A binder for this site on a blue (type 1) copper domain-containing protein, from Bacteria candidate phyla, has to grip a surface made mostly of loops. Oily phenylalanine, methionine, valine and proline side chains lie beside a histidine, a few other polar residues and exposed backbone. Covering the oily parts can pay, but polar groups that lose their water need new partners.

The target sequence: MKRLLFLLALVSTVAAAEYSVDISDFVFDPVTLTIMEGDTVTWTNLDQVPHTATADDATWDSGTLNHGESWSHTFDASGTWDYHCTFHPMMTGTVVVEPQSGAENGSWGEIKGLFN

The starting design, a 64-residue minibinder: SEELAVIEMMGIMRLVERSGATSDPKEIYEKAMERMKKSPYGKAFEEYAKNPKNVEEMMKDFFQ

Folding the sequences together gives this model.
Amino acid sequence: MKRLLFLLALVSTVAAAEYSVDISDFVFDPVTLTIMEGDTVTWTNLDQVPHTATADDATWDSGTLNHGESWSHTFDASGTWDYHCTFHPMMTGTVVVEPQSGAENGSWGEIKGLFN
Amino acid sequence: SEELAVIEMMGIMRLVERSGATSDPKEIYEKAMERMKKSPYGKAFEEYAKNPKNVEEMMKDFFQ
């Protein structure tokens, strides 16, 4: 009982990771980032000129990031988001969000069985 | 400012170069200049570029 609750807490903790994208030399680094549902991405502008991280479908937008400024976004749904800088449209990147379904289903099923 | 205008121009030249459309230095400069016309730094760069030595030095720094 207590050991299974500990495993659930560990699964939840691992599922909520944070990632960084640095904007330098007119590049999103990494240019393609793969994360899981529930993870957070932080963009930081290291260039002297302003940039944005703006989803091509307009569902999210950092707004203007001046030098040294950061913006974070949590991705709750699986999918692929291509994005760009609105000041420099050739500056492009991609976030790939994968589903978290397998591990959570197993842990939840085991917990339910213990209480029924 | 002139410094930010040169930074913007060289950054746009990097974007053109990375696109793979051309490796010719003259074409990289010309394509970047087309985009600089839409930039808020465009006029400041045009002033900088009136001196051909400025452009020559920038191109040397970019392609070294």

All structures and binding effects here come from computation and a model's score, with nothing measured.

At the start, the binder's first helix supplies Leu4 and Ile7 against the target's Gln48, Glu8 against His88, Leu15 against Phe26, Met90 and Met91, and Arg18 against Asp25, Phe26 and Val27. The binder's Arg35, on the second helix, meets the target's Met90, and its Tyr41, in a loop, meets Val49.

A script picks the mutations, always in the binder. Each variant is built on the best design so far, the parent, and replaces it only by ranking better.

## Variant 1: positions 11 and 35

The mutations are p.Gly11Glu and p.Arg35Ile. Gly11, in the first helix, just grazes the target's Phe26, while Arg35 lies against Met90. Computed binding goes down sharply, and the model cannot place the binder with confidence. Glycine has no side chain, so glutamate may bring unwelcome bulk and charge to a close approach, though either mutation could be responsible.

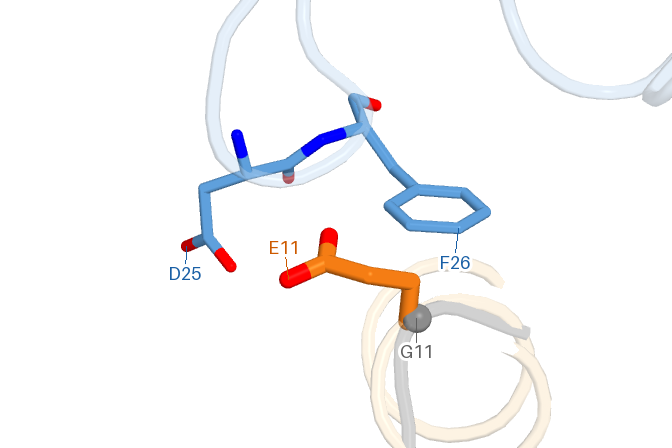
The p.Gly11Glu mutation is laid onto the parent's pose near Asp25 and Phe26, with the old residue gray, the new one orange and target residues blue. These views use one predicted model apiece and draw its polar contacts as dashes; the description keeps to bonds found in a majority of the models.

## Variant 2: positions 8 and 15

Here p.Glu8Ser replaces a hydrogen-bond partner of the target's His88, and p.Leu15Ile alters the residue nestled against Phe26, Met90 and Met91. The variant ranks far worse, with no reliable pose. Serine may be too short to reach the histidine, and isoleucine, which branches closer to the backbone than leucine, may fit differently.

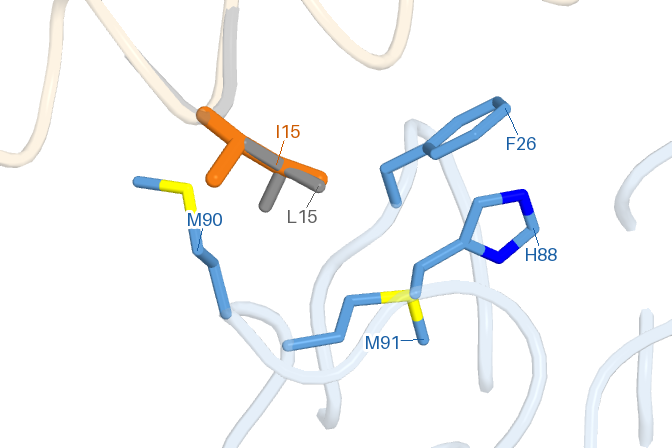
The p.Leu15Ile mutation, overlaid on the parent's pose, with the target's Phe26, His88, Met90 and Met91.

## Variant 3: positions 35 and 38

Both p.Arg35Trp and p.Lys38Asn fall in the second helix. Arg35 rests on the target's Met90, and Lys38 has no lasting contact. The pair is expected to enhance affinity and becomes the parent. Trp35 still meets Met90, while Asn38 finds no steady partner. Aromatic rings often pair well with methionine, but the gain could also come from shedding positive charge.

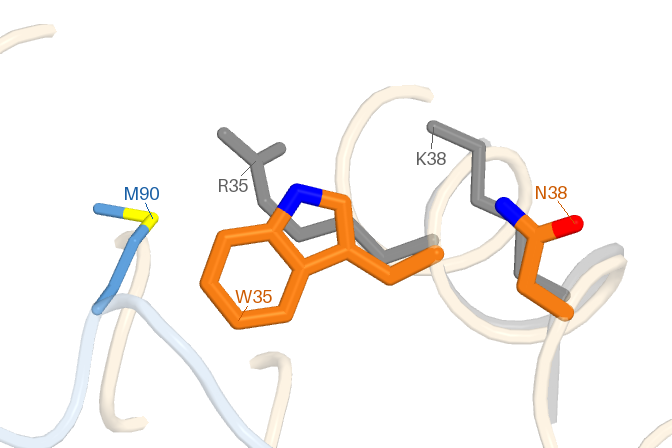
The p.Arg35Trp and p.Lys38Asn mutations with the target's Met90.

## Variant 4: positions 4 and 11

Leu4 leans on the target's Gln48, and Gly11 skims Phe26. With p.Leu4Tyr and p.Gly11Asp, the design is far inferior by the score, and its placement is uncertain. An acid beside a phenyl ring may again be costly, although the larger residue at position 4 could also interfere.

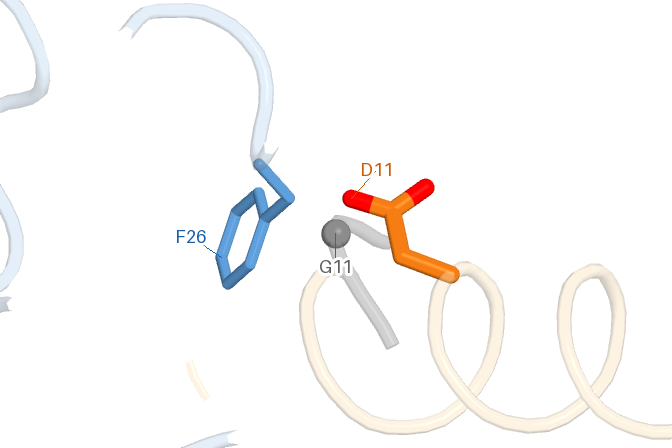
The p.Gly11Asp mutation beside the target's Phe26.

## Variant 5: positions 15 and 18

This variant combines p.Leu15Glu with p.Arg18Asn. Leu15 covers the target's Phe26 and both methionines, while Arg18 hydrogen-bonds to the backbone of Asp25 and Phe26 and lies against Val27. The mutations are expected to reduce affinity greatly, and no convincing complex emerges. Burying a carboxylate against oily residues is probably expensive, and asparagine lacks arginine's reach.

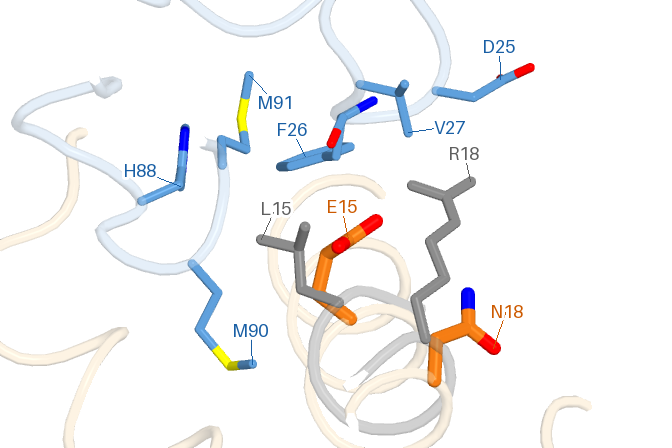
The p.Leu15Glu and p.Arg18Asn mutations with the target's Asp25, Phe26, Val27, His88, Met90 and Met91.

## Variant 6: positions 11 and 15

With p.Gly11Leu and p.Leu15Ser, leucine effectively moves one helical turn, from the target's Phe26, Met90 and Met91 to a spot that only brushed Phe26. Computed binding drops steeply, and the pose is unresolved. Serine likely leaves the oily patch uncovered, while position 11 may lack room for leucine.

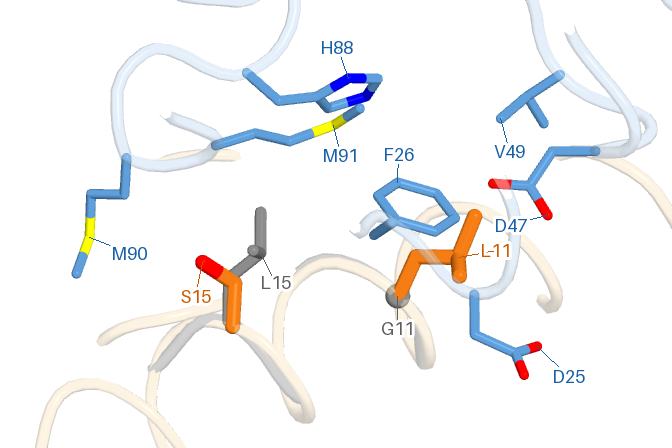
The p.Leu15Ser and p.Gly11Leu mutations, laid onto the parent's pose, near the target's Phe26, Val49, His88, Met90 and Met91.

## Variant 7: positions 18 and 35

Two tyrosines arrive through p.Arg18Tyr and p.Trp35Tyr. Arg18 bonds to the target's backbone at Asp25 and Phe26, and Trp35 sits on Met90. The variant ranks worse. Tyr35 keeps the methionine contact, but Tyr18 holds nothing steadily. That suggests the lost hydrogen bonds matter, since arginine's flexible, donor-rich side chain is well suited to backbone carbonyls.

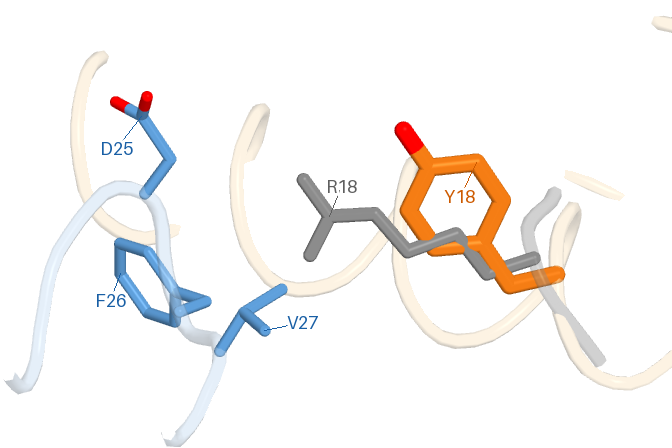
The p.Arg18Tyr mutation with the target's Asp25, Phe26 and Val27.

## Variant 8: positions 8 and 15

The p.Glu8Gln mutation turns the acid facing the target's His88 into an amide, and p.Leu15Ile reshapes the residue on Phe26, Met90 and Met91. The result is far inferior by the score and lacks a dependable pose. Glutamine keeps glutamate's length, so charge may matter here. However, this variant shares Ile15 with variant 2, and that alone could explain both losses.

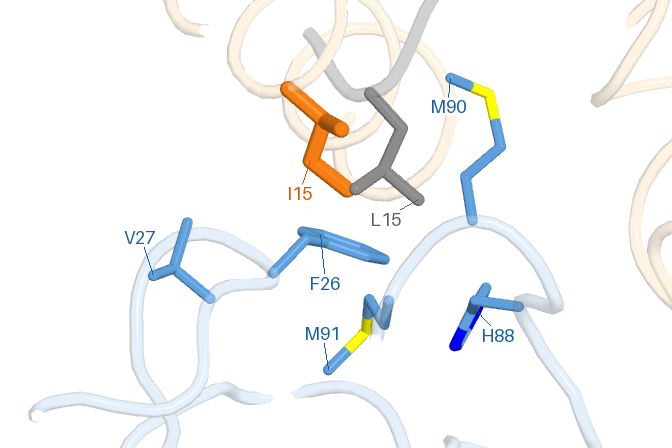
The p.Leu15Ile mutation among the target's Phe26, Val27, His88, Met90 and Met91.

## Variant 9: positions 7 and 11

Ile7 touches the target's Gln48, and Gly11 lies just within reach of Phe26. Introducing p.Ile7Met and p.Gly11Leu sends computed binding far down, leaving the binder's position in doubt. Leucine is a natural chemical partner for phenylalanine, so if position 11 is the cause, the trouble is probably size.

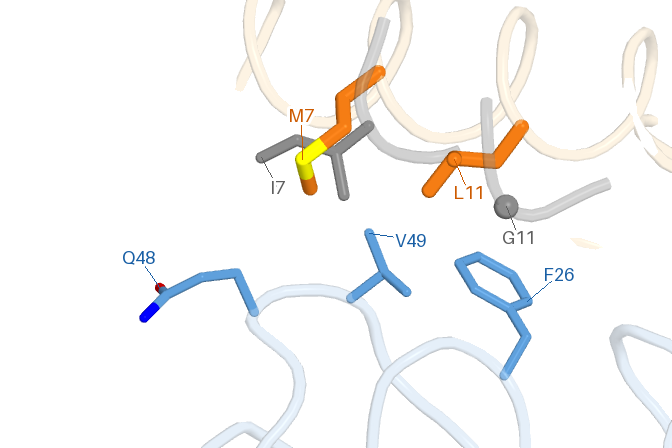
The p.Ile7Met and p.Gly11Leu mutations with the target's Phe26, Gln48 and Val49.

## Variant 10: positions 11 and 12

The neighbors changed by p.Gly11Tyr and p.Ile12Leu face different target residues: Gly11 grazes Phe26, and Ile12 presses on His88. A large reduction in affinity is expected, with no trustworthy pose. The tyrosine ring may push the helix away, although a changed fit against the histidine cannot be excluded.

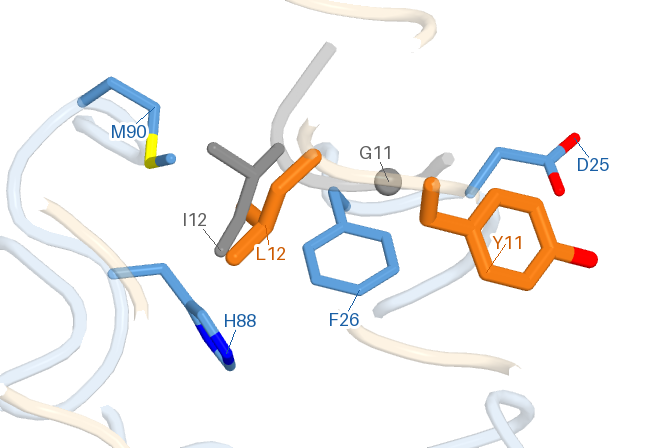
The p.Ile12Leu and p.Gly11Tyr mutations with the target's Asp25, Phe26, His88 and Met90.

## Variant 11: positions 7 and 18

Next, p.Ile7Glu puts an acid at the contact with the target's Gln48, and p.Arg18Lys changes the base that bonds to the Asp25 and Phe26 backbone. The variant ranks much worse, and the model settles on no clear arrangement. Lysine keeps the charge but cannot copy arginine's flat array of donors, and glutamate may be too polar for position 7.

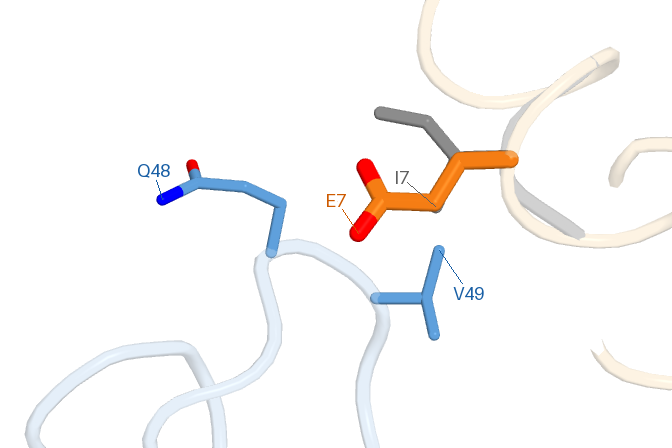
The p.Ile7Glu mutation near the target's Gln48 and Val49.

## Variant 12: positions 11 and 19

Both p.Gly11Trp and p.Ser19Leu enlarge small residues in the first helix, which lightly touch the target's Phe26 and Met90, respectively. Computed binding falls a long way, again without a credible pose. Acidic, aliphatic and aromatic replacements for Gly11 have now all accompanied large losses. Each had a companion mutation, but lack of space is the simplest shared explanation.

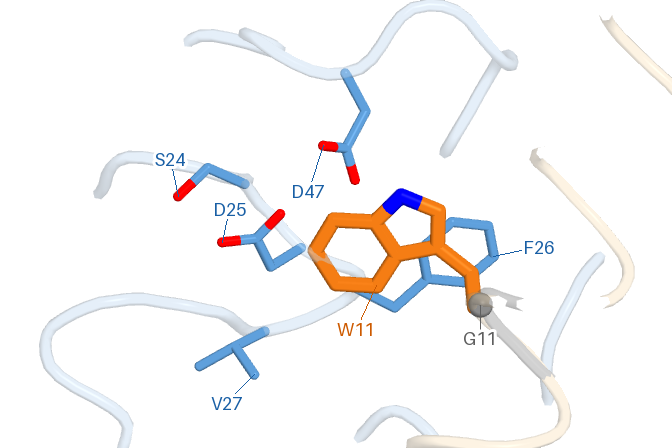
The p.Gly11Trp mutation, overlaid on the parent's pose, near the target's Ser24, Asp25, Phe26, Val27 and Asp47.

## Variant 13: positions 8 and 15

Here p.Glu8Asp shortens the acid bonded to the target's His88, and p.Leu15Lys places a charge at the contact with Phe26, Met90 and Met91. The design is inferior by the score, though it retains a pose. Asp8 keeps the histidine bond and touches Val49. Lys15 lies along Phe26 and Met90 and bonds to the Phe26 backbone, but loses Met91. Its long carbon chain may partly stand in for leucine.

Elsewhere, the binder's Ile12, Asn38 and Pro40 pick up Met90, Pro89 and Phe87, respectively, while Arg18 lets go of Val27 and the Asp25 backbone. The new contacts apparently fail to repay the losses.

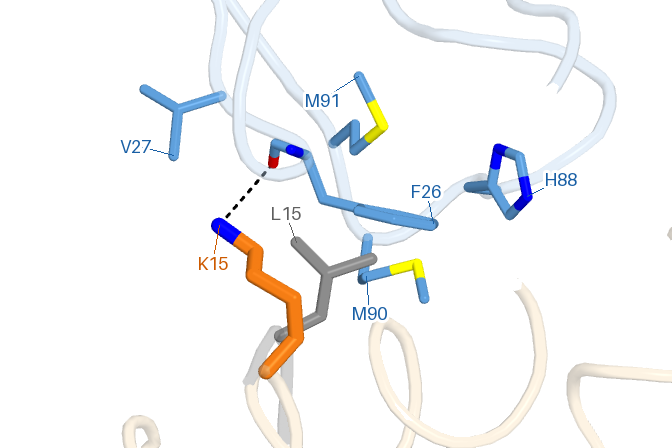
The p.Leu15Lys mutation with the target's Phe26, Val27, His88, Met90 and Met91.

## Variant 14: positions 7 and 39

The p.Ile7Val mutation trims the residue against the target's Gln48, and p.Ser39Ala removes a hydroxyl from a loop residue with no steady contact. Computed binding goes up, and this becomes the parent. Val7 only brushes Phe26 and Val49, as Ala39 does Phe87 and His88. However, the binder's Pro40 now packs against Pro50 and Phe87, and Glu8 against Phe26. The smaller side chains may let the surfaces settle together, though neither mutation can be credited alone.

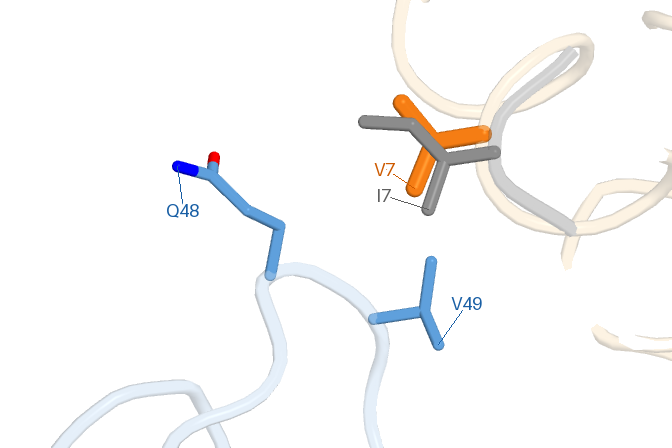
The p.Ile7Val mutation near the target's Gln48 and Val49.

## Variant 15: positions 7 and 38

Val7 skims the target's Phe26 and Val49, and Asn38 skims Phe87. After p.Val7Leu and p.Asn38Gln, the design ranks about the same, so the parent stays. Leu7 reaches Gln48, while Gln38 only grazes Phe87 and Pro89. Both positions seem to tolerate an extra carbon, and regaining Gln48 brings no evident benefit.

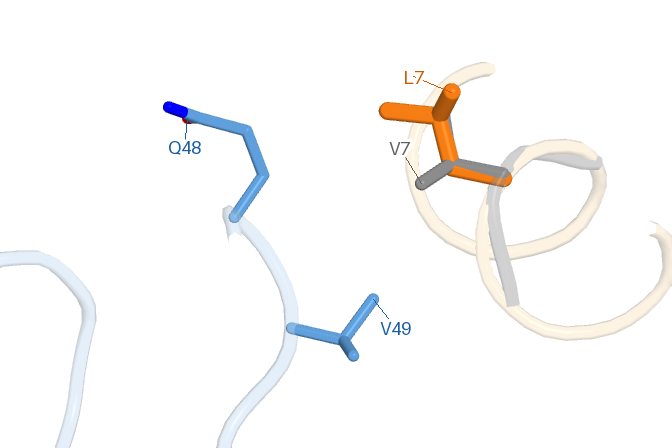
The p.Val7Leu mutation near the target's Gln48 and Val49.

## Variant 16: positions 8 and 18

In this parent, Glu8 lies against the target's Phe26 and bonds to His88, while Arg18 bonds to the Asp25 backbone. Together, p.Glu8Thr and p.Arg18Ile are expected to reduce affinity severely, and the binder has no well-defined placement. Threonine is probably too short to bond with the histidine, and isoleucine's side chain cannot hydrogen-bond at all.

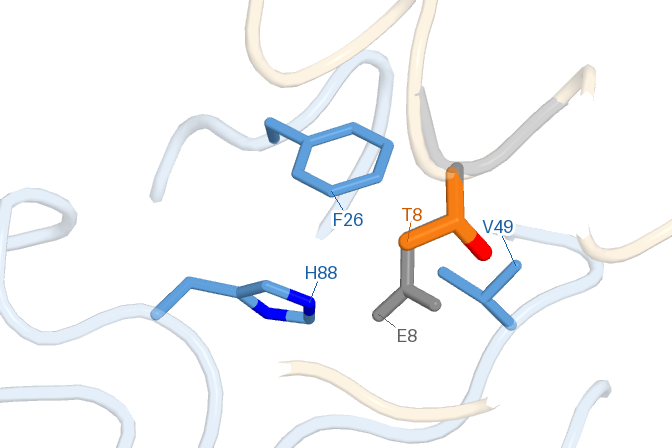
The p.Glu8Thr mutation, laid onto the parent's pose, with the target's Phe26, Val49 and His88.

## Variant 17: positions 15 and 41

This variant pairs p.Leu15Ile, at the target's Phe26, Met90 and Met91, with p.Tyr41Gln, at the loop residue resting on Val49. It is far inferior by the score. Ile15 keeps all of leucine's partners, whereas Gln41 loses steady contact and the binder's Leu4 picks up Val49. Losing the aromatic ring is a plausible cause, but every variant with Ile15 has ranked far worse, so its fit may be poorer than the contacts suggest.

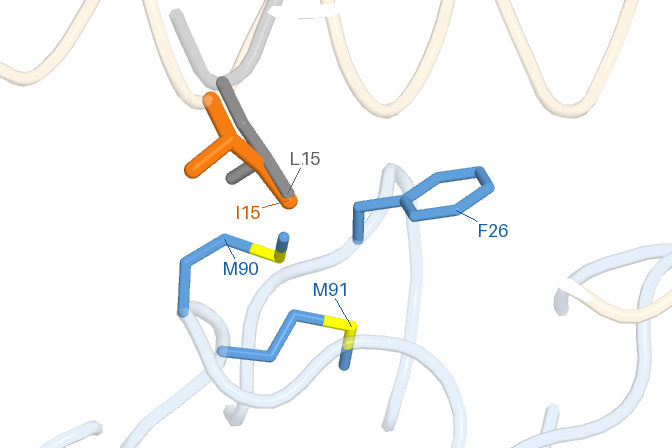
The p.Leu15Ile mutation with the target's Phe26, Met90 and Met91.

## Variant 18: positions 7 and 35

The p.Val7Ile mutation restores the original residue where valine grazes the target's Phe26 and Val49, and p.Trp35Glu replaces a ring lying on Pro89 and Met90. The variant ranks better and is kept. Ile7 makes the same light touches, Glu35 retains Met90 but loses Pro89, and the binder's Val16 gains Met90. These contacts do not clearly explain the improvement, but they suggest that position 35 need not be aromatic.

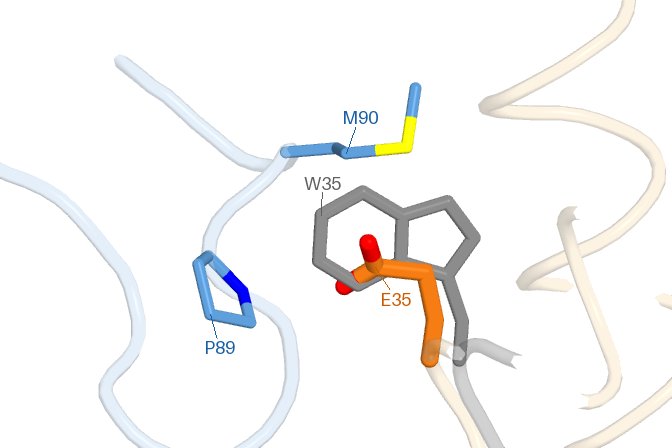
The p.Trp35Glu mutation with the target's Pro89 and Met90.

## What the target wants

Variant 18 is the best design overall, ranking far better than the start with a confidently predicted interface. Its net mutations are p.Arg35Glu, p.Lys38Asn and p.Ser39Ala.

Its sequence: SEELAVIEMMGIMRLVERSGATSDPKEIYEKAMEEMKNAPYGKAFEEYAKNPKNVEEMMKDFFQ

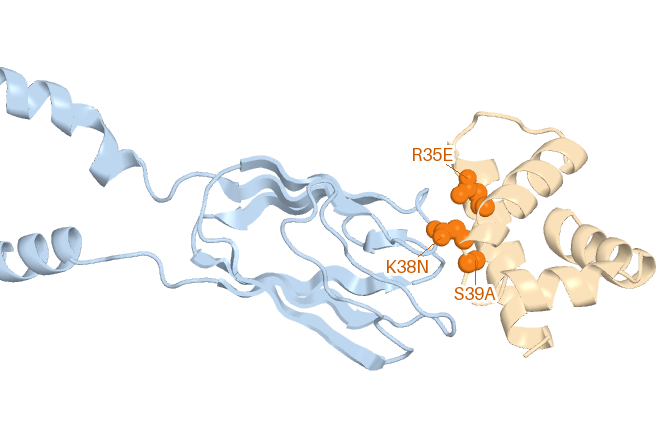
The whole final complex, with the target pale blue, the binder pale orange and side chains that differ from the start as orange spheres.

Because mutations came in pairs, the preferences at each position are inferences. The predictions favor keeping the first helix's contact face intact: Leu15 on the target's Phe26, Met90 and Met91, an acid at position 8 for His88, and Arg18 donating a hydrogen bond to the Asp25 backbone. Gly11 appears to leave necessary room beside Phe26. The binder's nonpolar Leu4, Ile12 and Val16 cover Gln48, His88 and Met90, respectively.

In the binder's loop, the predictions favor small Ala39, Pro40 against the target's Pro50 and Phe87, and aromatic Tyr41 on Val49. There is more freedom at position 7, which accepts valine, leucine or isoleucine, and at positions 35 and 38, where the better-ranked designs lack the original positive charges. They argue against bulk or charge at position 11, polar residues or isoleucine at 15, and giving up the hydrogen bonds at 8 and 18.